User: The target is a predicted nucleic acid-binding protein with a PIN domain, from Opitutaceae.

Target sequence: MRPLLDTNVLVDVALRRPGLHVASGATVAWCLNNPGSGLLAVHSLATFSYLVGRSAGPAKAREFIADLIEGTDIARLDNTEVKRALAFPMADFEDALIAAAAEGAGATHIVTRNTANFRRSPVKAVTPEDFVRLAAKA

Starting minibinder: NSPFAGLLNLLLDIIVDPSKIYEEEAKKGENIDKLIGKIEILIIFTKLVMKRFRGKKYRILKKTKDKMEKILAELEAQ

Advisor: All structures and binding outcomes here are predictions, with no experimental measurements behind them.

User: What happens when the binder takes G6S, L7F and I41V?

Advisor: Predicted affinity decreases sharply. In the binder's first helix, S6 adds a hydrogen bond to target E63, while the bulkier F7 trades target L32 for V13. In the second helix, the smaller V41 gains target V132 but loses V22, E129 and R133. Disturbed packing may be responsible, though no single mutation can be blamed.

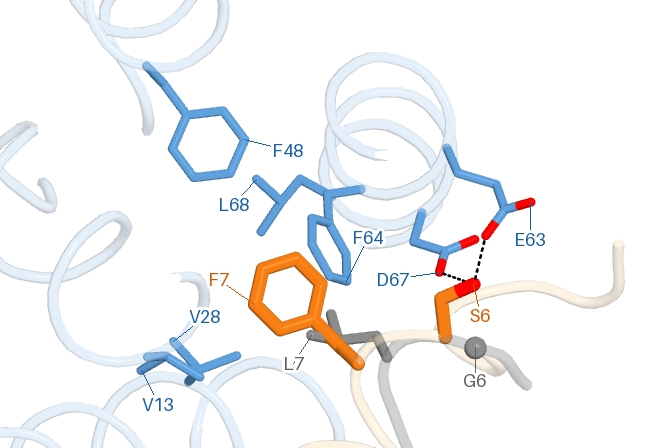
L7F and G6S near target V13, V28, E63, F64 and D67, with old side chains gray, new ones orange and target residues blue. Only one of the repeated predictions is pictured each time, with dashes for its possible hydrogen bonds; the text counts only contacts that most of the models share.

User: What about F4Y on the starting binder?

Advisor: This variant is predicted to bind more tightly and becomes the working design. The loop residue keeps its aromatic ring against target L32, E70 and G71 and adds D67, so tyrosine may suit this partly polar patch. Elsewhere, some packing shifts and binder E40 gains a salt bridge to target R133.

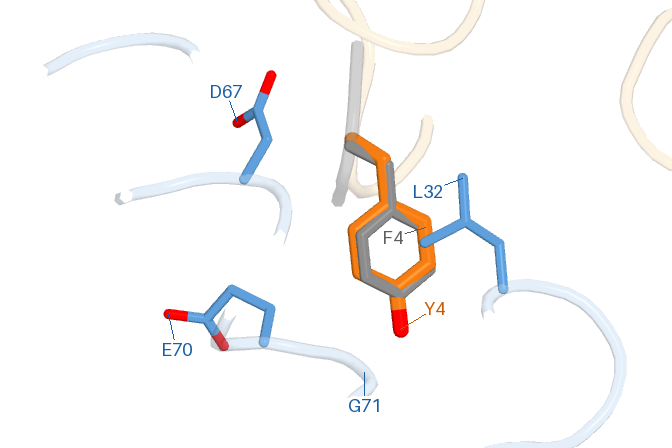
F4Y beside target L32, D67, E70 and G71.

User: How does E40Y fare?

Advisor: The predicted effect is strongly negative. Tyrosine rests against target R133 but cannot form glutamate's salt bridge, suggesting that the second helix needs a negative charge near this arginine.

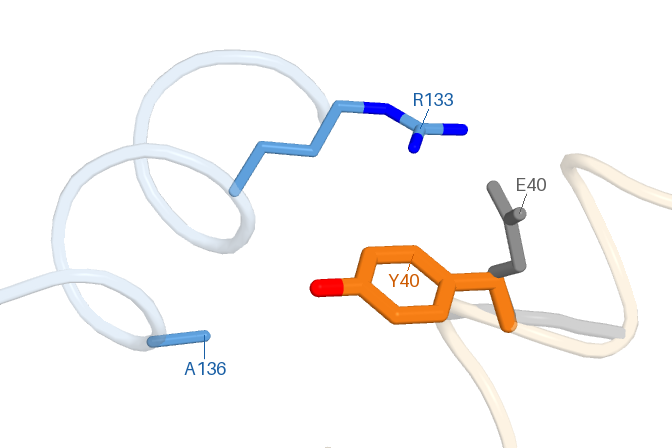
E40Y with target R133 and A136.

User: What does L11R do?

Advisor: It makes a much poorer predicted binder. L11, in the first helix, covers the small target residues G25 and A29. Arginine leaves that nonpolar patch and lies near target R16, probably adding charge repulsion to the lost packing. Binder L10 also loses target V13 and F64.

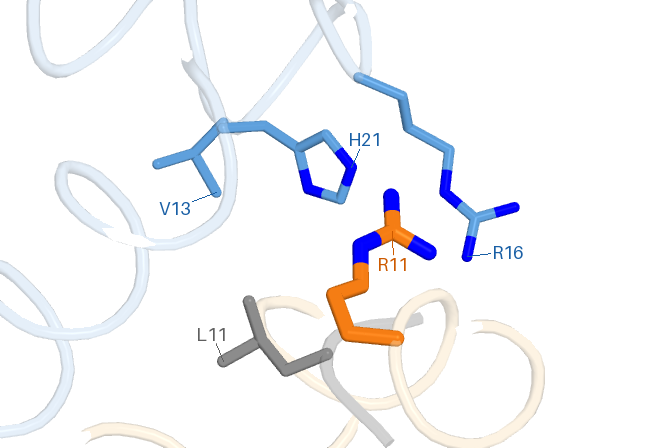
L11R near target V13, R16 and H21, with the old binder overlaid on the new pose.

User: And L8V, I44W and L48M together?

Advisor: They are computed to be highly unfavorable. Binder position 8 still only grazes target L32. W44 spreads onto target A26, W30 and A135, but M48 loses A29 and W30, and binder G37 and E40 lose their bonds to target R133. The large tryptophan may unseat the second helix, although its effect is not isolated.

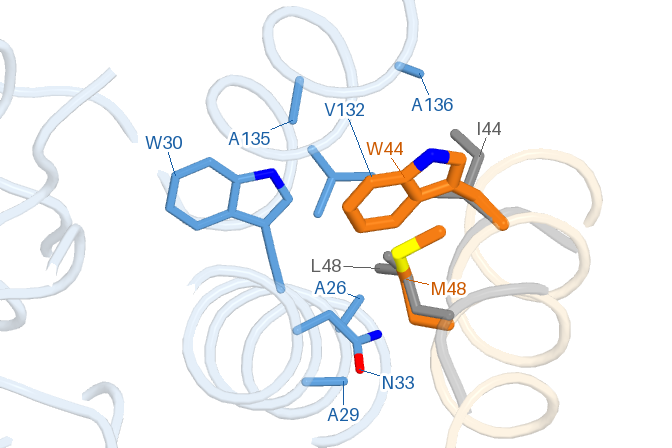
I44W and L48M among target A26, A29, W30, N33, V132 and A136.

User: What comes of L7M?

Advisor: Predicted affinity is about unchanged, so L7 stays. Methionine exchanges target L32 for L68 while keeping V28, F64 and the backbone hydrogen bond to D67. A flexible hydrophobic chain of similar size apparently serves equally well.

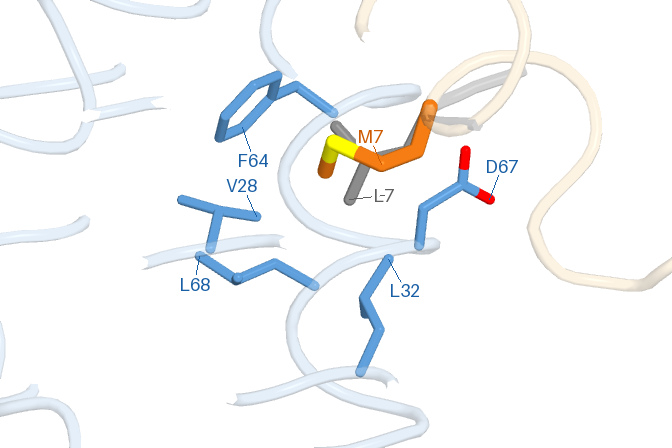
L7M amid target V28, L32, F64, D67 and L68.

User: How about L8F, E40K and I44S?

Advisor: The variant is predicted to bind far more weakly. F8 makes fuller contact with target L32, but K40 reverses the charge that paired with target R133, and the small, polar S44 scarcely reaches target V132 and A136. Either loss could outweigh the gain.

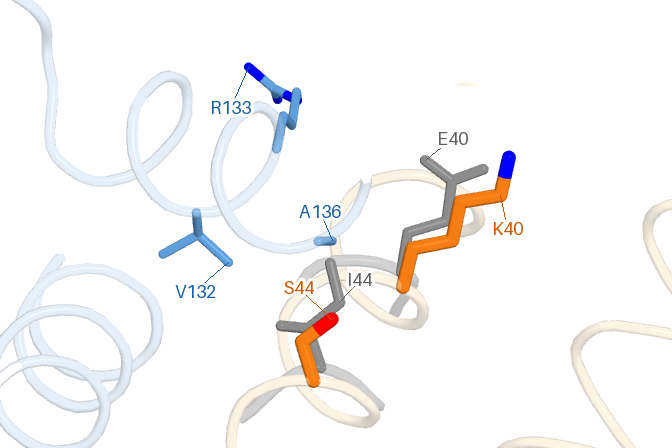
I44S and E40K with target V132, R133 and A136.

User: What is the effect of I21E?

Advisor: It is computed to be neutral and is not kept. Neither side chain at this first-helix position has a lasting contact with the target, which probably explains the tolerance.

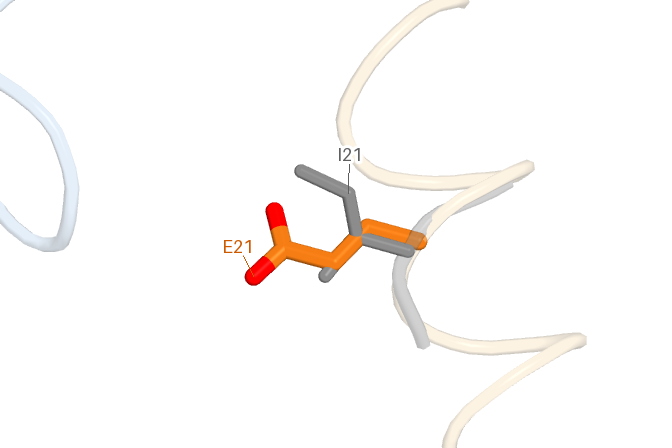
I21E, with no target residue near enough to draw.

User: What happens with L10D, I41L and L48V?

Advisor: Predicted affinity decreases greatly. D10 forms salt bridges with target R16 and K60 but gives up hydrophobic contact with V13 and F64. L41 swaps target A23 for V132, and the shorter V48 loses target W30. The new charge pairs seem unable to repay the combined packing losses.

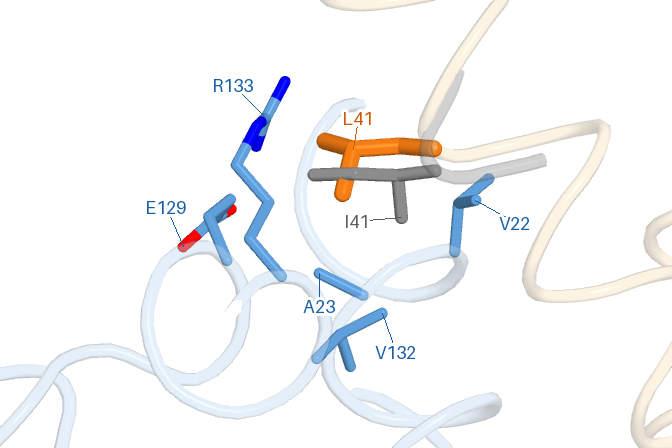
I41L near target V22, A23, E129, V132 and R133.

User: And P18Q, G37D and R52Q?

Advisor: Predicted affinity increases, and these mutations join F4Y in the working design. Q18 keeps proline's contact with target V22 and adds a hydrogen bond to H21. D37 supplements a backbone hydrogen bond to target R133 with a salt bridge. Where R52 only brushes the target, Q52 hydrogen-bonds to N33 and the L32 backbone. Binder D17 also pairs with target R16. Adding polar bonds while sparing the hydrophobic center plausibly helps, but the credit belongs to the set.

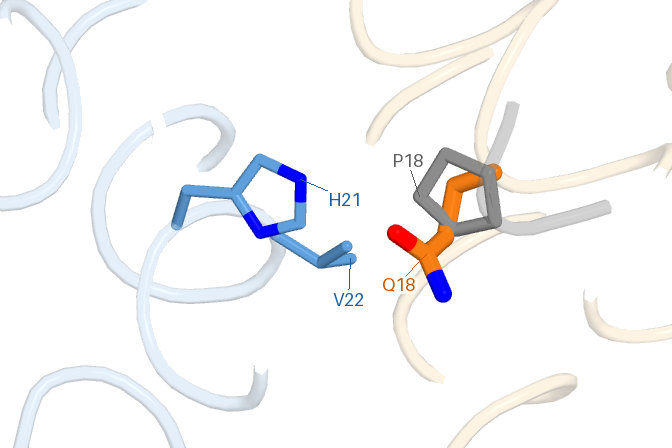
P18Q beside target H21 and V22.

User: What do L10F, I14M and K51E do?

Advisor: Predicted binding holds about level, and the working design stands. F10 trades target F64 for A14, M14 adds target V13, and E51 gains a hydrogen bond to target N33. Binder L7 and L11 lose target V28 and G25 respectively, perhaps offsetting those gains.

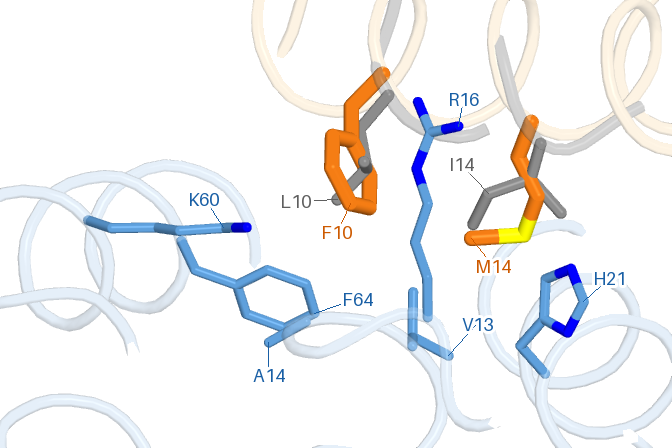
L10F and I14M with target V13, A14, R16, H21 and F64.

User: How does Y4K fare?

Advisor: The predicted effect is roughly neutral, so Y4 remains. Lysine stays against the acidic target residues D67 and E70 but loses L32 and G71, including tyrosine's hydrogen bond to the L32 backbone. Charge attraction might compensate, though no salt bridge appears.

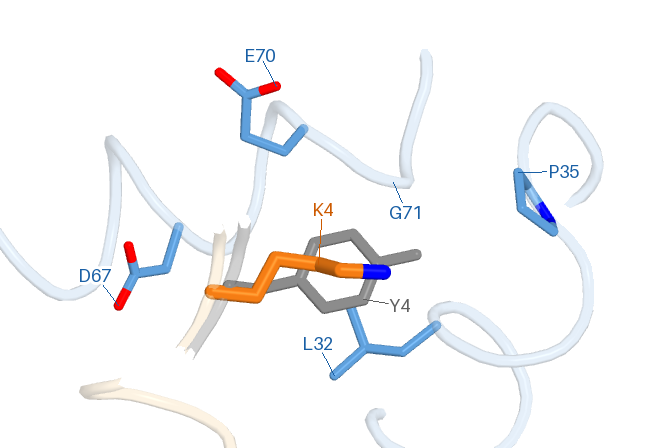
Y4K near target L32, D67, E70 and G71.

User: What about L10F alone?

Advisor: Predicted affinity hardly moves, and L10 is retained. The ring keeps target V13 and R16 and reaches A14 and K60 in place of F64. Binder L7 and L11 again lose target V28 and G25, so the added bulk seems merely to redistribute packing.

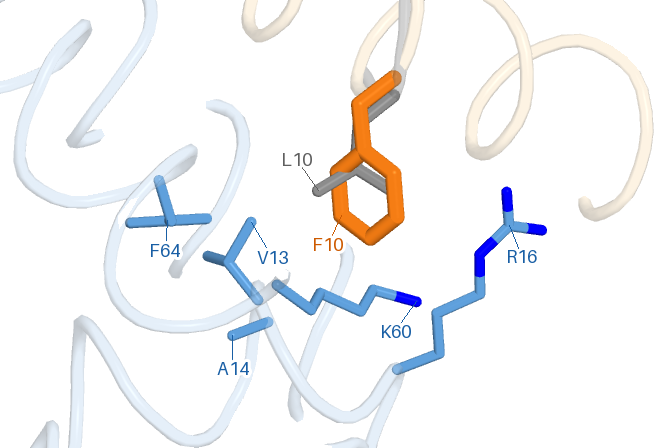
L10F among target V13, A14, R16, K60 and F64.

User: And L10F with P3L and L42I?

Advisor: This is a comparable predicted binder and is not adopted. F10 behaves as before, L3 in the loop draws back from target E70, and I42 preserves leucine's contact with target V22.

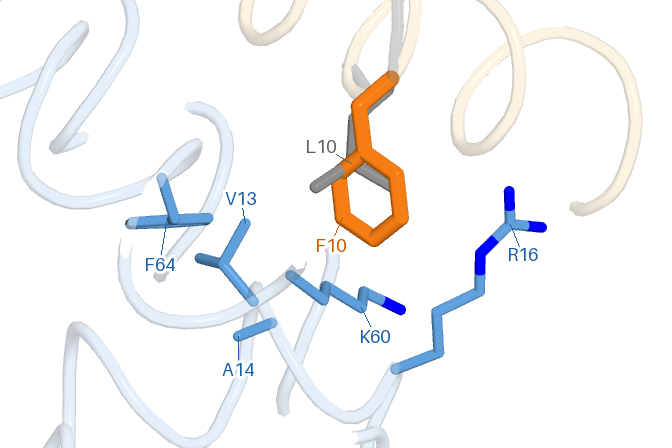
L10F in the combined variant, with target V13, A14, R16, K60 and F64.

User: What does E40Y do in the current working design?

Advisor: It is computed to be about neutral here, and E40 stays. Y40 has no stable target contact, and the salt bridges from binder positions 37 and 40 to target R133 both disappear. The contacts do not explain why the earlier penalty is absent, but the mutation's cost evidently depends on the surrounding sequence.

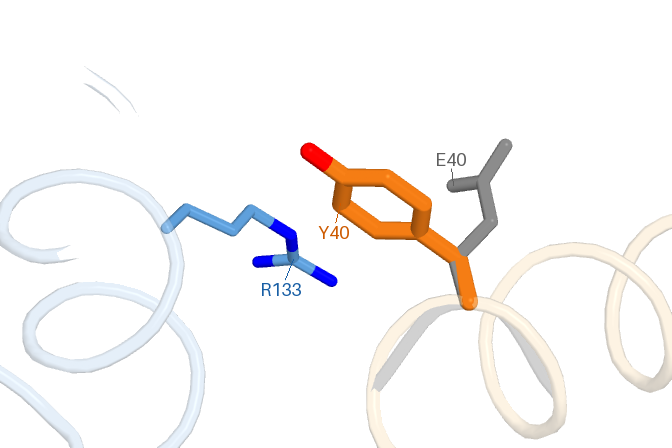
E40Y with target R133.

User: What comes of L7I?

Advisor: The variant is predicted to bind about as tightly, so L7 is kept. Isoleucine loses target V28 but holds L32, F64, L68 and the backbone hydrogen bond to D67, apparently filling enough of the pocket.

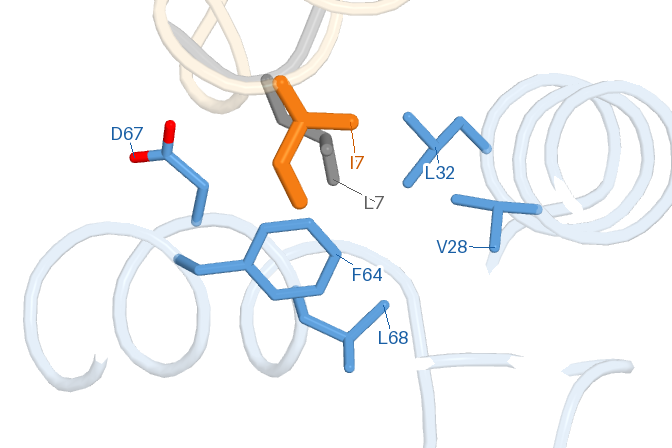
L7I amid target V28, L32, F64, D67 and L68.

User: How about D17S?

Advisor: Predicted affinity stays much the same, and the mutation is not carried forward. Serine drops the first helix's salt bridge to target R16, suggesting that this pair contributes little.

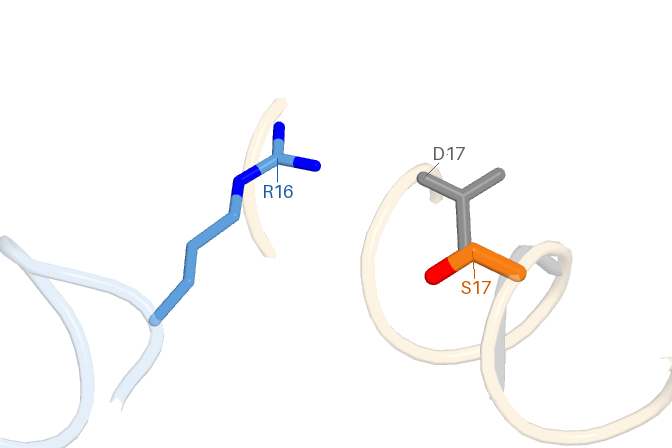
D17S with target R16.

User: What happens with Y4R, D13P and L42F?

Advisor: The predicted effect is negative. R4 loses tyrosine's hold on target L32, D67, E70 and G71. Binder position 13 still only skims target R16, but proline could distort the first helix. F42 keeps the contact with target V22. The individual effects cannot be separated.

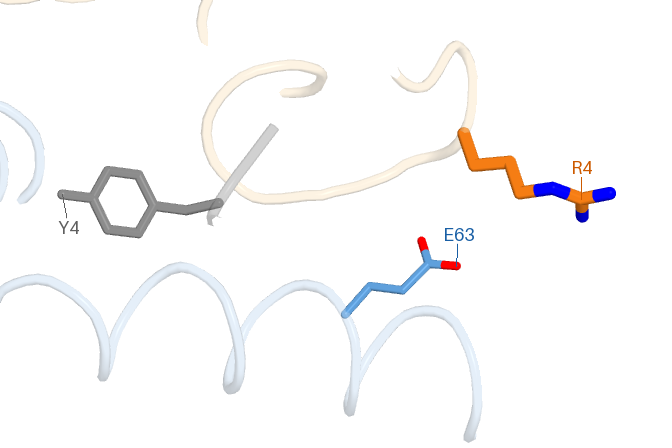
Y4R and target E63, with the old binder overlaid on the new pose.

User: Which design is best overall, and what does this target want?

Advisor: The best carries F4Y, P18Q, G37D and R52Q. It is a far better predicted binder than the start, with a confidently modelled interface.

Final sequence: NSPYAGLLNLLLDIIVDQSKIYEEEAKKGENIDKLIDKIEILIIFTKLVMKQFRGKKYRILKKTKDKMEKILAELEAQ

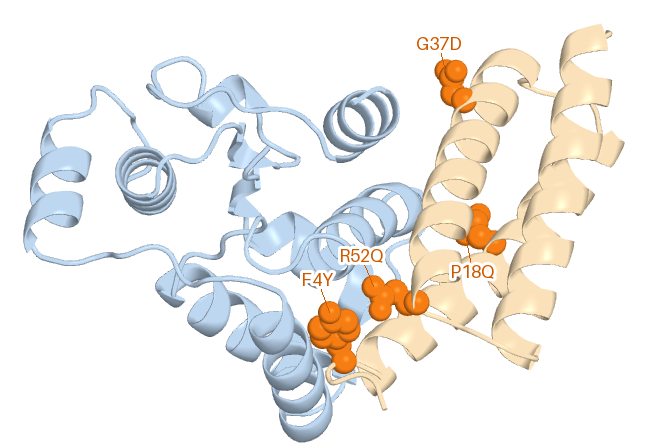
The final complex, with the target pale blue, the binder pale orange and side chains that differ from the start as orange spheres.

The predictions favor a hydrophobic center spanning both binding helices. In the first, L7 fills the pocket around target V28, L32, F64 and L68, where methionine or isoleucine also serves. Leucine or phenylalanine at binder position 10 covers target V13, and L11 covers target G25 and A29. In the second, I41, I44, F45 and L48 meet the target surface running from V22 to W30 and from E129 to A136. F45 is never varied, and the other three change only in combinations, so their individual needs are less certain.

Around that center, the predictions favor tyrosine at binder position 4 and, as a set, glutamines at 18 and 52 with aspartate at 37, which joins E40 in facing target R133. They disfavor arginine at binder position 11, and tyrosine at 40 when that set is absent. Combinations that put polar residues at 10 or 44, tryptophan at 44, phenylalanine at 7 or proline at 13 also lower predicted affinity. New polar bonds appear most useful when the hydrophobic packing stays intact.